A site made of loops and an exposed strand poses a mixed chemical problem: a partner must replace the water around backbone groups, cover nonpolar side chains and accommodate nearby charges, all in one geometry. The target here, a PAAR motif-containing protein from Micromonospora, presents such a surface. Every structure and binding outcome that follows is predicted by computation, and none is measured.

Target sequence: MAKVLISSSTVSCPAQGTVTPTGRPRLTVGGTPVVRLDGINGKTVSGCTTPTDPNTSSVQCQTVVSVGSAAGKLRVDGAGVALETSTGSTSGSQPTLSFTAGQSKLTAV

Starting minibinder, 73 residues: SNLPPFDIVELMKLMEQARKYLKAGDTKEFRATLDKIRDVARKQGYDAKIEVKPNGFTVTPTSKGMTIEMIAN

Predicted structure:
């Protein structure tokens, strides 16, 4: 069981970069739209503090390039909802996304 | 689609209650809880199709232009 991501959930890289998810407006948790992974994939990362520097081989996060591990038992239009236990990576050299749902009313698997 | 947003929280709580009755073999309370699930969905403008299996059930609230699938087992 993991908390379901909503449009106000925090999606962040290790260096303070953030992603604004696109929610599914017709399905809500407490009035806030739920998110599928396709509402996160391809999105712009804002505010990543990793500098792009060829001397250190560092790269600033700019986009989400992969996502995975949606819910199997709660689906909207054929695709599972995103969970705190979902995975994601950015184009940056510190690529691993962290997900915090910011709601405790709904969990799923 | 012109239907209002479907809020899933109460329905998922009732699904967990129904799952517990099913596992306990309490067929009367299981069926009563499924009726509550149908009522909650209908109050939000959705008809819920329920498919029951020996070890679980699936609730599919449907409306024009959206399908939600919820599985309990």

At the start, the binder's F6 and I8 pair backbone to backbone with the target loop spanning R26 to T28, while its T67, E69 and I71 pair with target D77, R75 and K73. Substitutions are always in the binder, and each mutant is compared with the incumbent, the best design so far.

The first mutant combines K64G and N73Q. Loop residue K64 has no lasting target contact, and the binder's terminal N73 only grazes target K73. The modelled interaction gets weaker. G64 brushes target R26 and the Q73 backbone hydrogen-bonds to target K73, but binder I8 leaves target L106. The two substitutions' effects cannot be separated here.

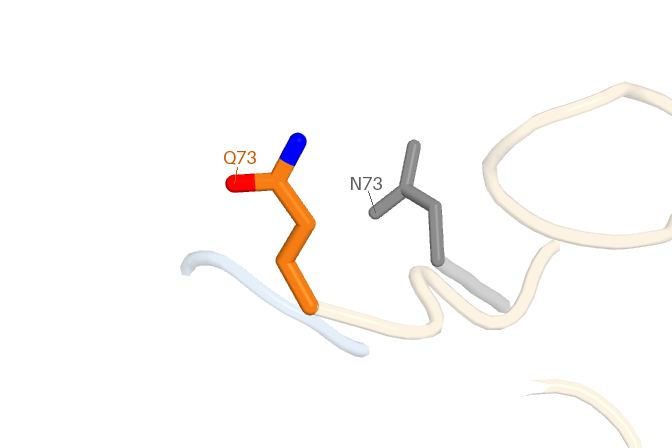
N73Q, with the old binder laid onto the new pose, shows the old side chain in gray and the new in orange; target residues, blue in close-ups, are too distant to draw. In every panel, a dashed line is a polar contact in that particular model; some don't hold up in repeat predictions, and the text doesn't count them.

D7E comes paired with R31Y. D7, in the N-terminal loop, hydrogen-bonds to target T28 and the backbone of G30 and G31 while resting against V29; binder R31, in helix 2, makes no steady contact. The modelled interaction strengthens, and this mutant becomes the incumbent. E7 keeps those contacts and also lies against target G30, while Y31 stays unengaged. The longer acid plausibly fits this loop better, although neither substitution is tested alone.

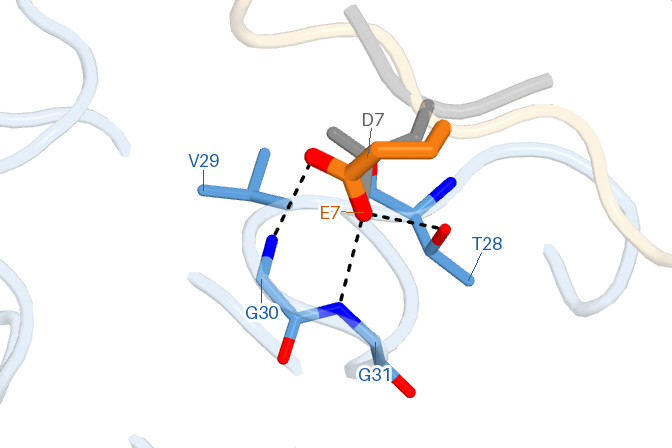
D7E beside target T28, V29, G30 and G31.

N73L puts leucine at the binder's C-terminus, where asparagine skims target K73. The result is a weaker modelled interaction. L73 does settle against that lysine, but binder M66 loses a backbone hydrogen bond to target D77, and binder I71 loses its packing with target R75. The new contact may pull the preceding strand out of position.

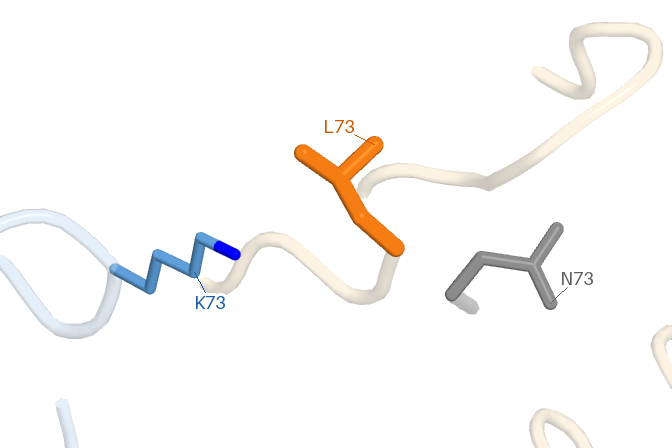
N73L near target K73, with the old binder laid onto the new pose.

The next mutant carries S1E and E69Q. The N-terminal S1 hydrogen-bonds to target R26; E69, in strand 3, makes both backbone pairing and a salt bridge with target R75. The modelled interaction becomes much weaker. Q69 retains only the pairing, E1 finds no stable partner, and binder M12 leaves target L74. Losing the salt bridge is a likely cause, though S1E may share the cost.

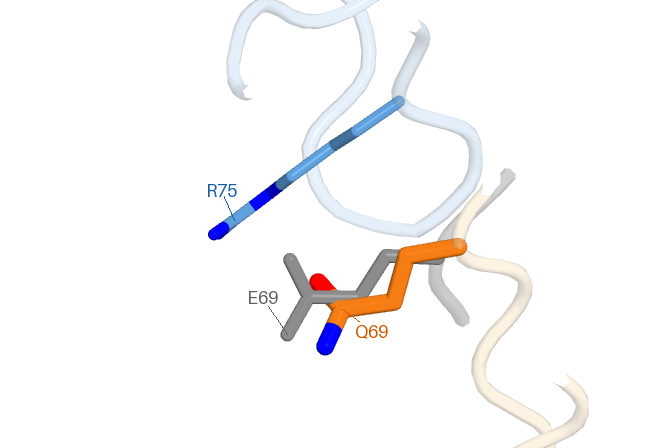
E69Q opposite target R75.

K64G is now made alone, removing a loop lysine with no regular target partner. The modelled interaction gets stronger, and the substitution is kept. G64 lightly touches target R26, and the backbone of binder P4 gains a hydrogen bond to that arginine, although binder M66 loses its bond to target D77. Less positive charge near the arginine, or a freer loop, could explain the gain. In hindsight, N73Q looks like the liability in the first mutant, though the background differed.

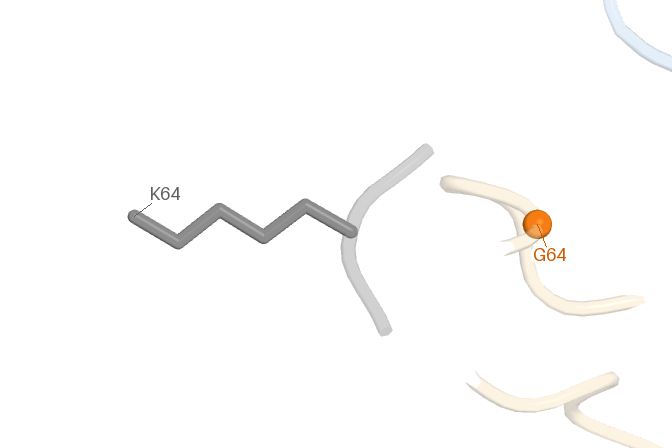
K64G, with the old binder laid onto the new pose and no target residue near enough to draw.

S63G changes the adjacent loop residue, a serine in marginal contact with target R26. A stronger modelled interaction makes this the new incumbent. G63 touches the arginine just as lightly, and the bond from binder P4 disappears. The contacts do not explain the improvement; consecutive glycines may let the loop turn with less strain.

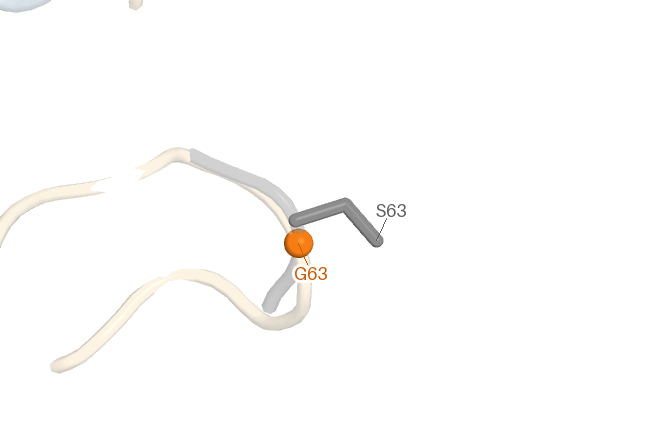
S63G, with no target residue within drawing range.

L3Y places an aromatic ring in the N-terminal loop, where L3 hydrogen-bonds to target R26 through its backbone. The modelled interaction weakens. Y3 keeps that bond, but binder P5 no longer rests on the arginine. The ring gains no contact of its own and perhaps disturbs its neighbours.

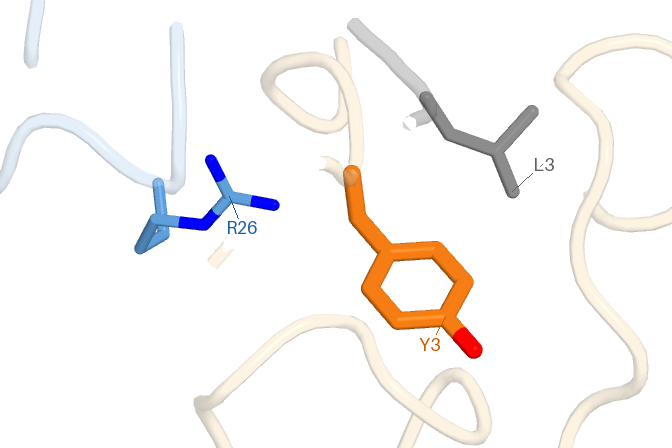
L3Y next to target R26.

P4E and I71W are made together. Loop residue P4 grazes target R26, while I71, in strand 3, pairs with the backbone of target K73 and lies against K73 and R75. This mutant's modelled interaction is far weaker. W71 preserves those contacts, but E4 is unengaged, binder L3 and P5 release target R26, and binder F6 loses a hydrogen bond to target T28. The losses cluster around position 4, suggesting that proline shapes the loop, though the tryptophan's bulk may also matter.

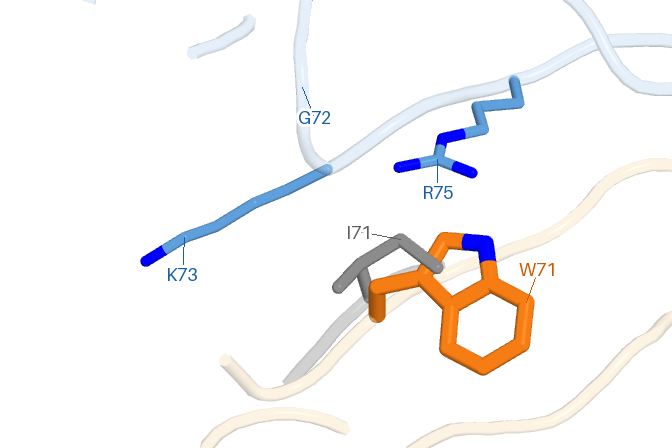
I71W with target G72, K73 and R75.

Another pair, P5K and T67I, alters two loop residues: P5 rests on target R26, and T67 bonds through its backbone to target D77. The modelled interaction weakens sharply. I67 maintains the backbone bonds, whereas K5 lies against target T28 instead. Trading a rigid ring for a positive charge near an arginine may be costly, but T67I cannot be excluded.

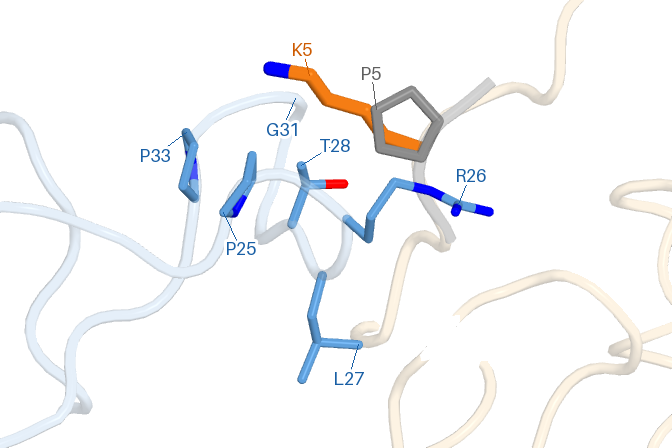
P5K along the target loop, including R26, L27 and T28.

E7L is combined with I68R. E7 hydrogen-bonds to target T28, G30 and G31, and I68, in strand 3, contacts target L27. The modelled interaction is much weaker, and no reliable bound arrangement emerges from which to read contacts. Either substitution could be responsible: a leucine side chain cannot accept hydrogen bonds, and arginine brings charge to a nonpolar contact.

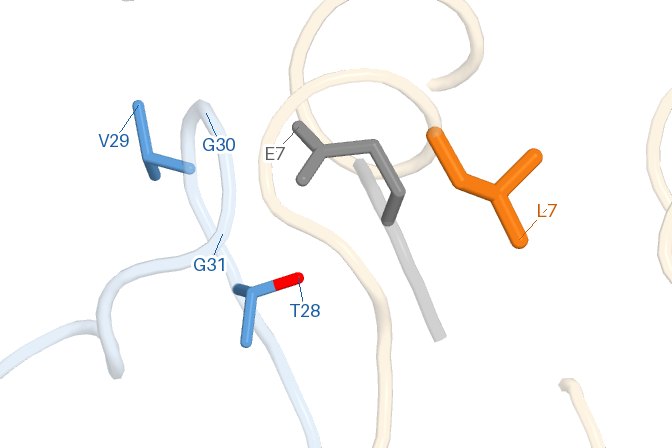
E7L, with the mutant laid onto the earlier design's pose, beside target T28, V29, G30 and G31.

I71K replaces the strand isoleucine that pairs with target K73 and leans on K73 and R75. A large weakening of the modelled interaction follows. K71 holds no steady contact, and new backbone pairs form, binder G65 with target D77 and binder T67 with target R75. The strand appears to slip by two residues, probably because the two basic target residues repel lysine.

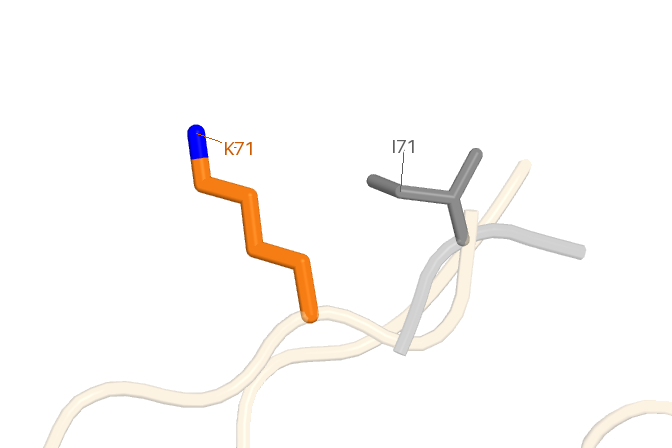
I71K, with the old binder laid onto the new pose and no target residue close enough to show.

I8L moves a branch in the loop side chain that touches target L27 and V29. The modelled interaction is about the same, so the incumbent stays. L8 keeps target L27 and the backbone pairing with T28, exchanging V29 for L106. One nonpolar contact seems to compensate for another.

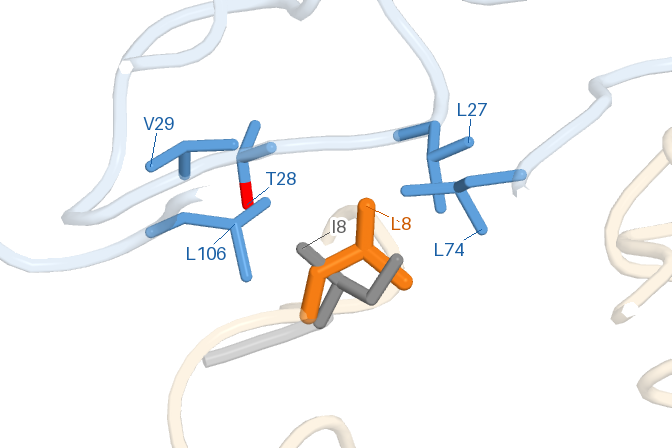
I8L among target L27, T28, V29, L74 and L106.

In helix 1, V9S puts a small polar residue where valine meets target V29 and K105. Little changes in the modelled interaction, and valine is retained. S9 reaches only the lysine, which suggests that this position's contact with target V29 contributes little.

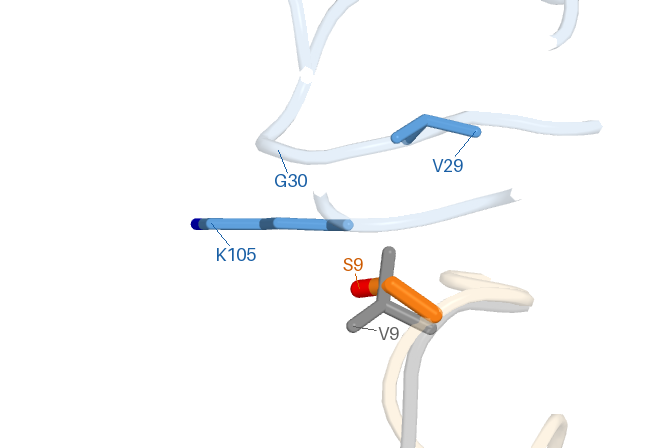
V9S near target V29, G30 and K105.

G64L adds a side chain to a loop glycine whose backbone, in the incumbent, hydrogen-bonds to target R26. The modelled interaction gets far weaker. L64 presses against the arginine, but the hydrogen bond is gone. Since glycine outperforms both lysine and uncharged leucine, small size or backbone freedom is a likelier explanation than charge alone.

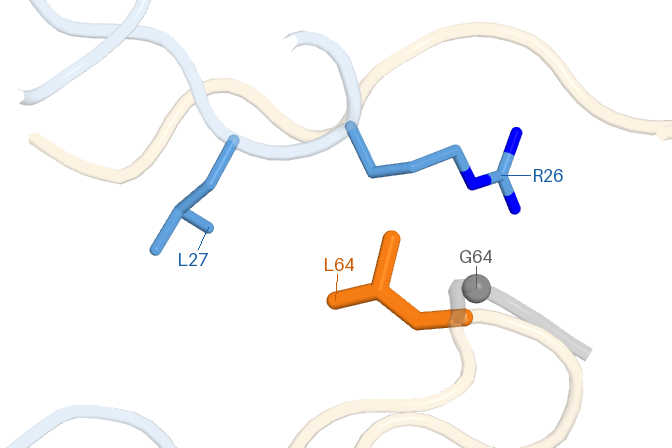
G64L beside target R26 and L27.

N55D introduces an acid at a loop position with no persistent target contact. The modelled interaction is essentially unchanged, and the substitution is not adopted. D55 is equally unengaged, so its charge presumably has no partner.

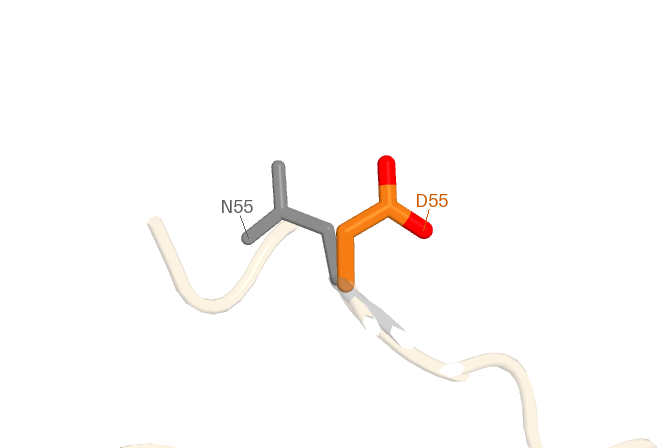
N55D, with no target residue near enough to appear.

F6W enlarges the loop residue that covers target L27 and pairs with the backbone of R26 and T28. The modelled interaction weakens greatly. W6 keeps the pairing but loses the leucine contact, and binder L3 loses its hydrogen bond to target R26. The indole is probably too large for the space that phenylalanine fills.

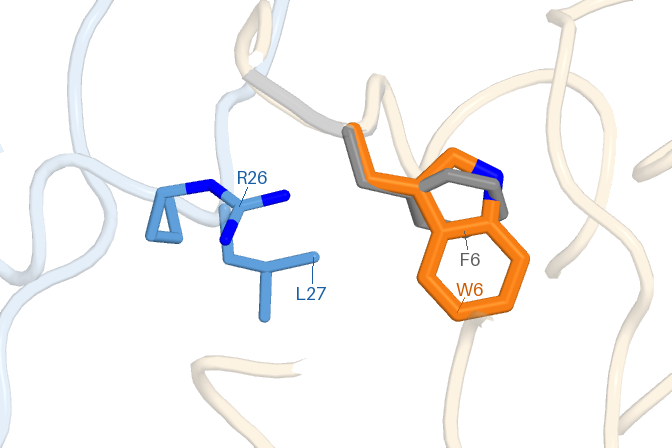
F6W with target R26 and L27.

The best design overall carries D7E, R31Y, S63G and K64G. Its interface is confidently predicted, and its modelled interaction is much stronger than that of the starting design.

Final sequence: SNLPPFEIVELMKLMEQARKYLKAGDTKEFYATLDKIRDVARKQGYDAKIEVKPNGFTVTPTGGGMTIEMIAN

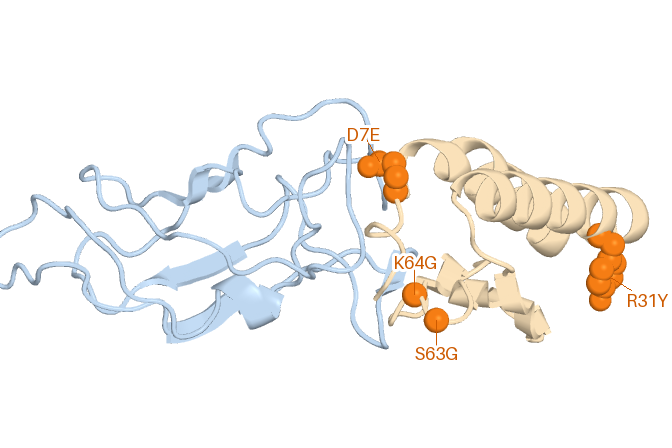
The final complex, with the target pale blue, the binder pale orange and the side chains that differ from the start as orange spheres.

The predictions favor a binder that pairs its backbone with two target segments: positions 6 and 8 with target R26 and T28, and positions 67, 69 and 71 with target D77, R75 and K73. Nonpolar binder side chains fill in around these pairs, with F6, I8, M66 and I68 on target L27, M12 on target L74 and L106, and I71 against target K73 and R75. Glycine is preferred at binder positions 63 and 64. Glutamates at 7 and 69, for the target's glycine loop and R75 respectively, and prolines at 4 and 5 also appear favored, though that evidence comes from paired substitutions.

Binder positions 8, 9 and 55 tolerate leucine, serine and aspartate respectively. The predictions disfavor tyrosine at 3, tryptophan at 6, leucine at 64 or 73, and lysine at 71. Added bulk should not be assumed to help on this surface, where a new side-chain contact can come at the price of a backbone hydrogen bond.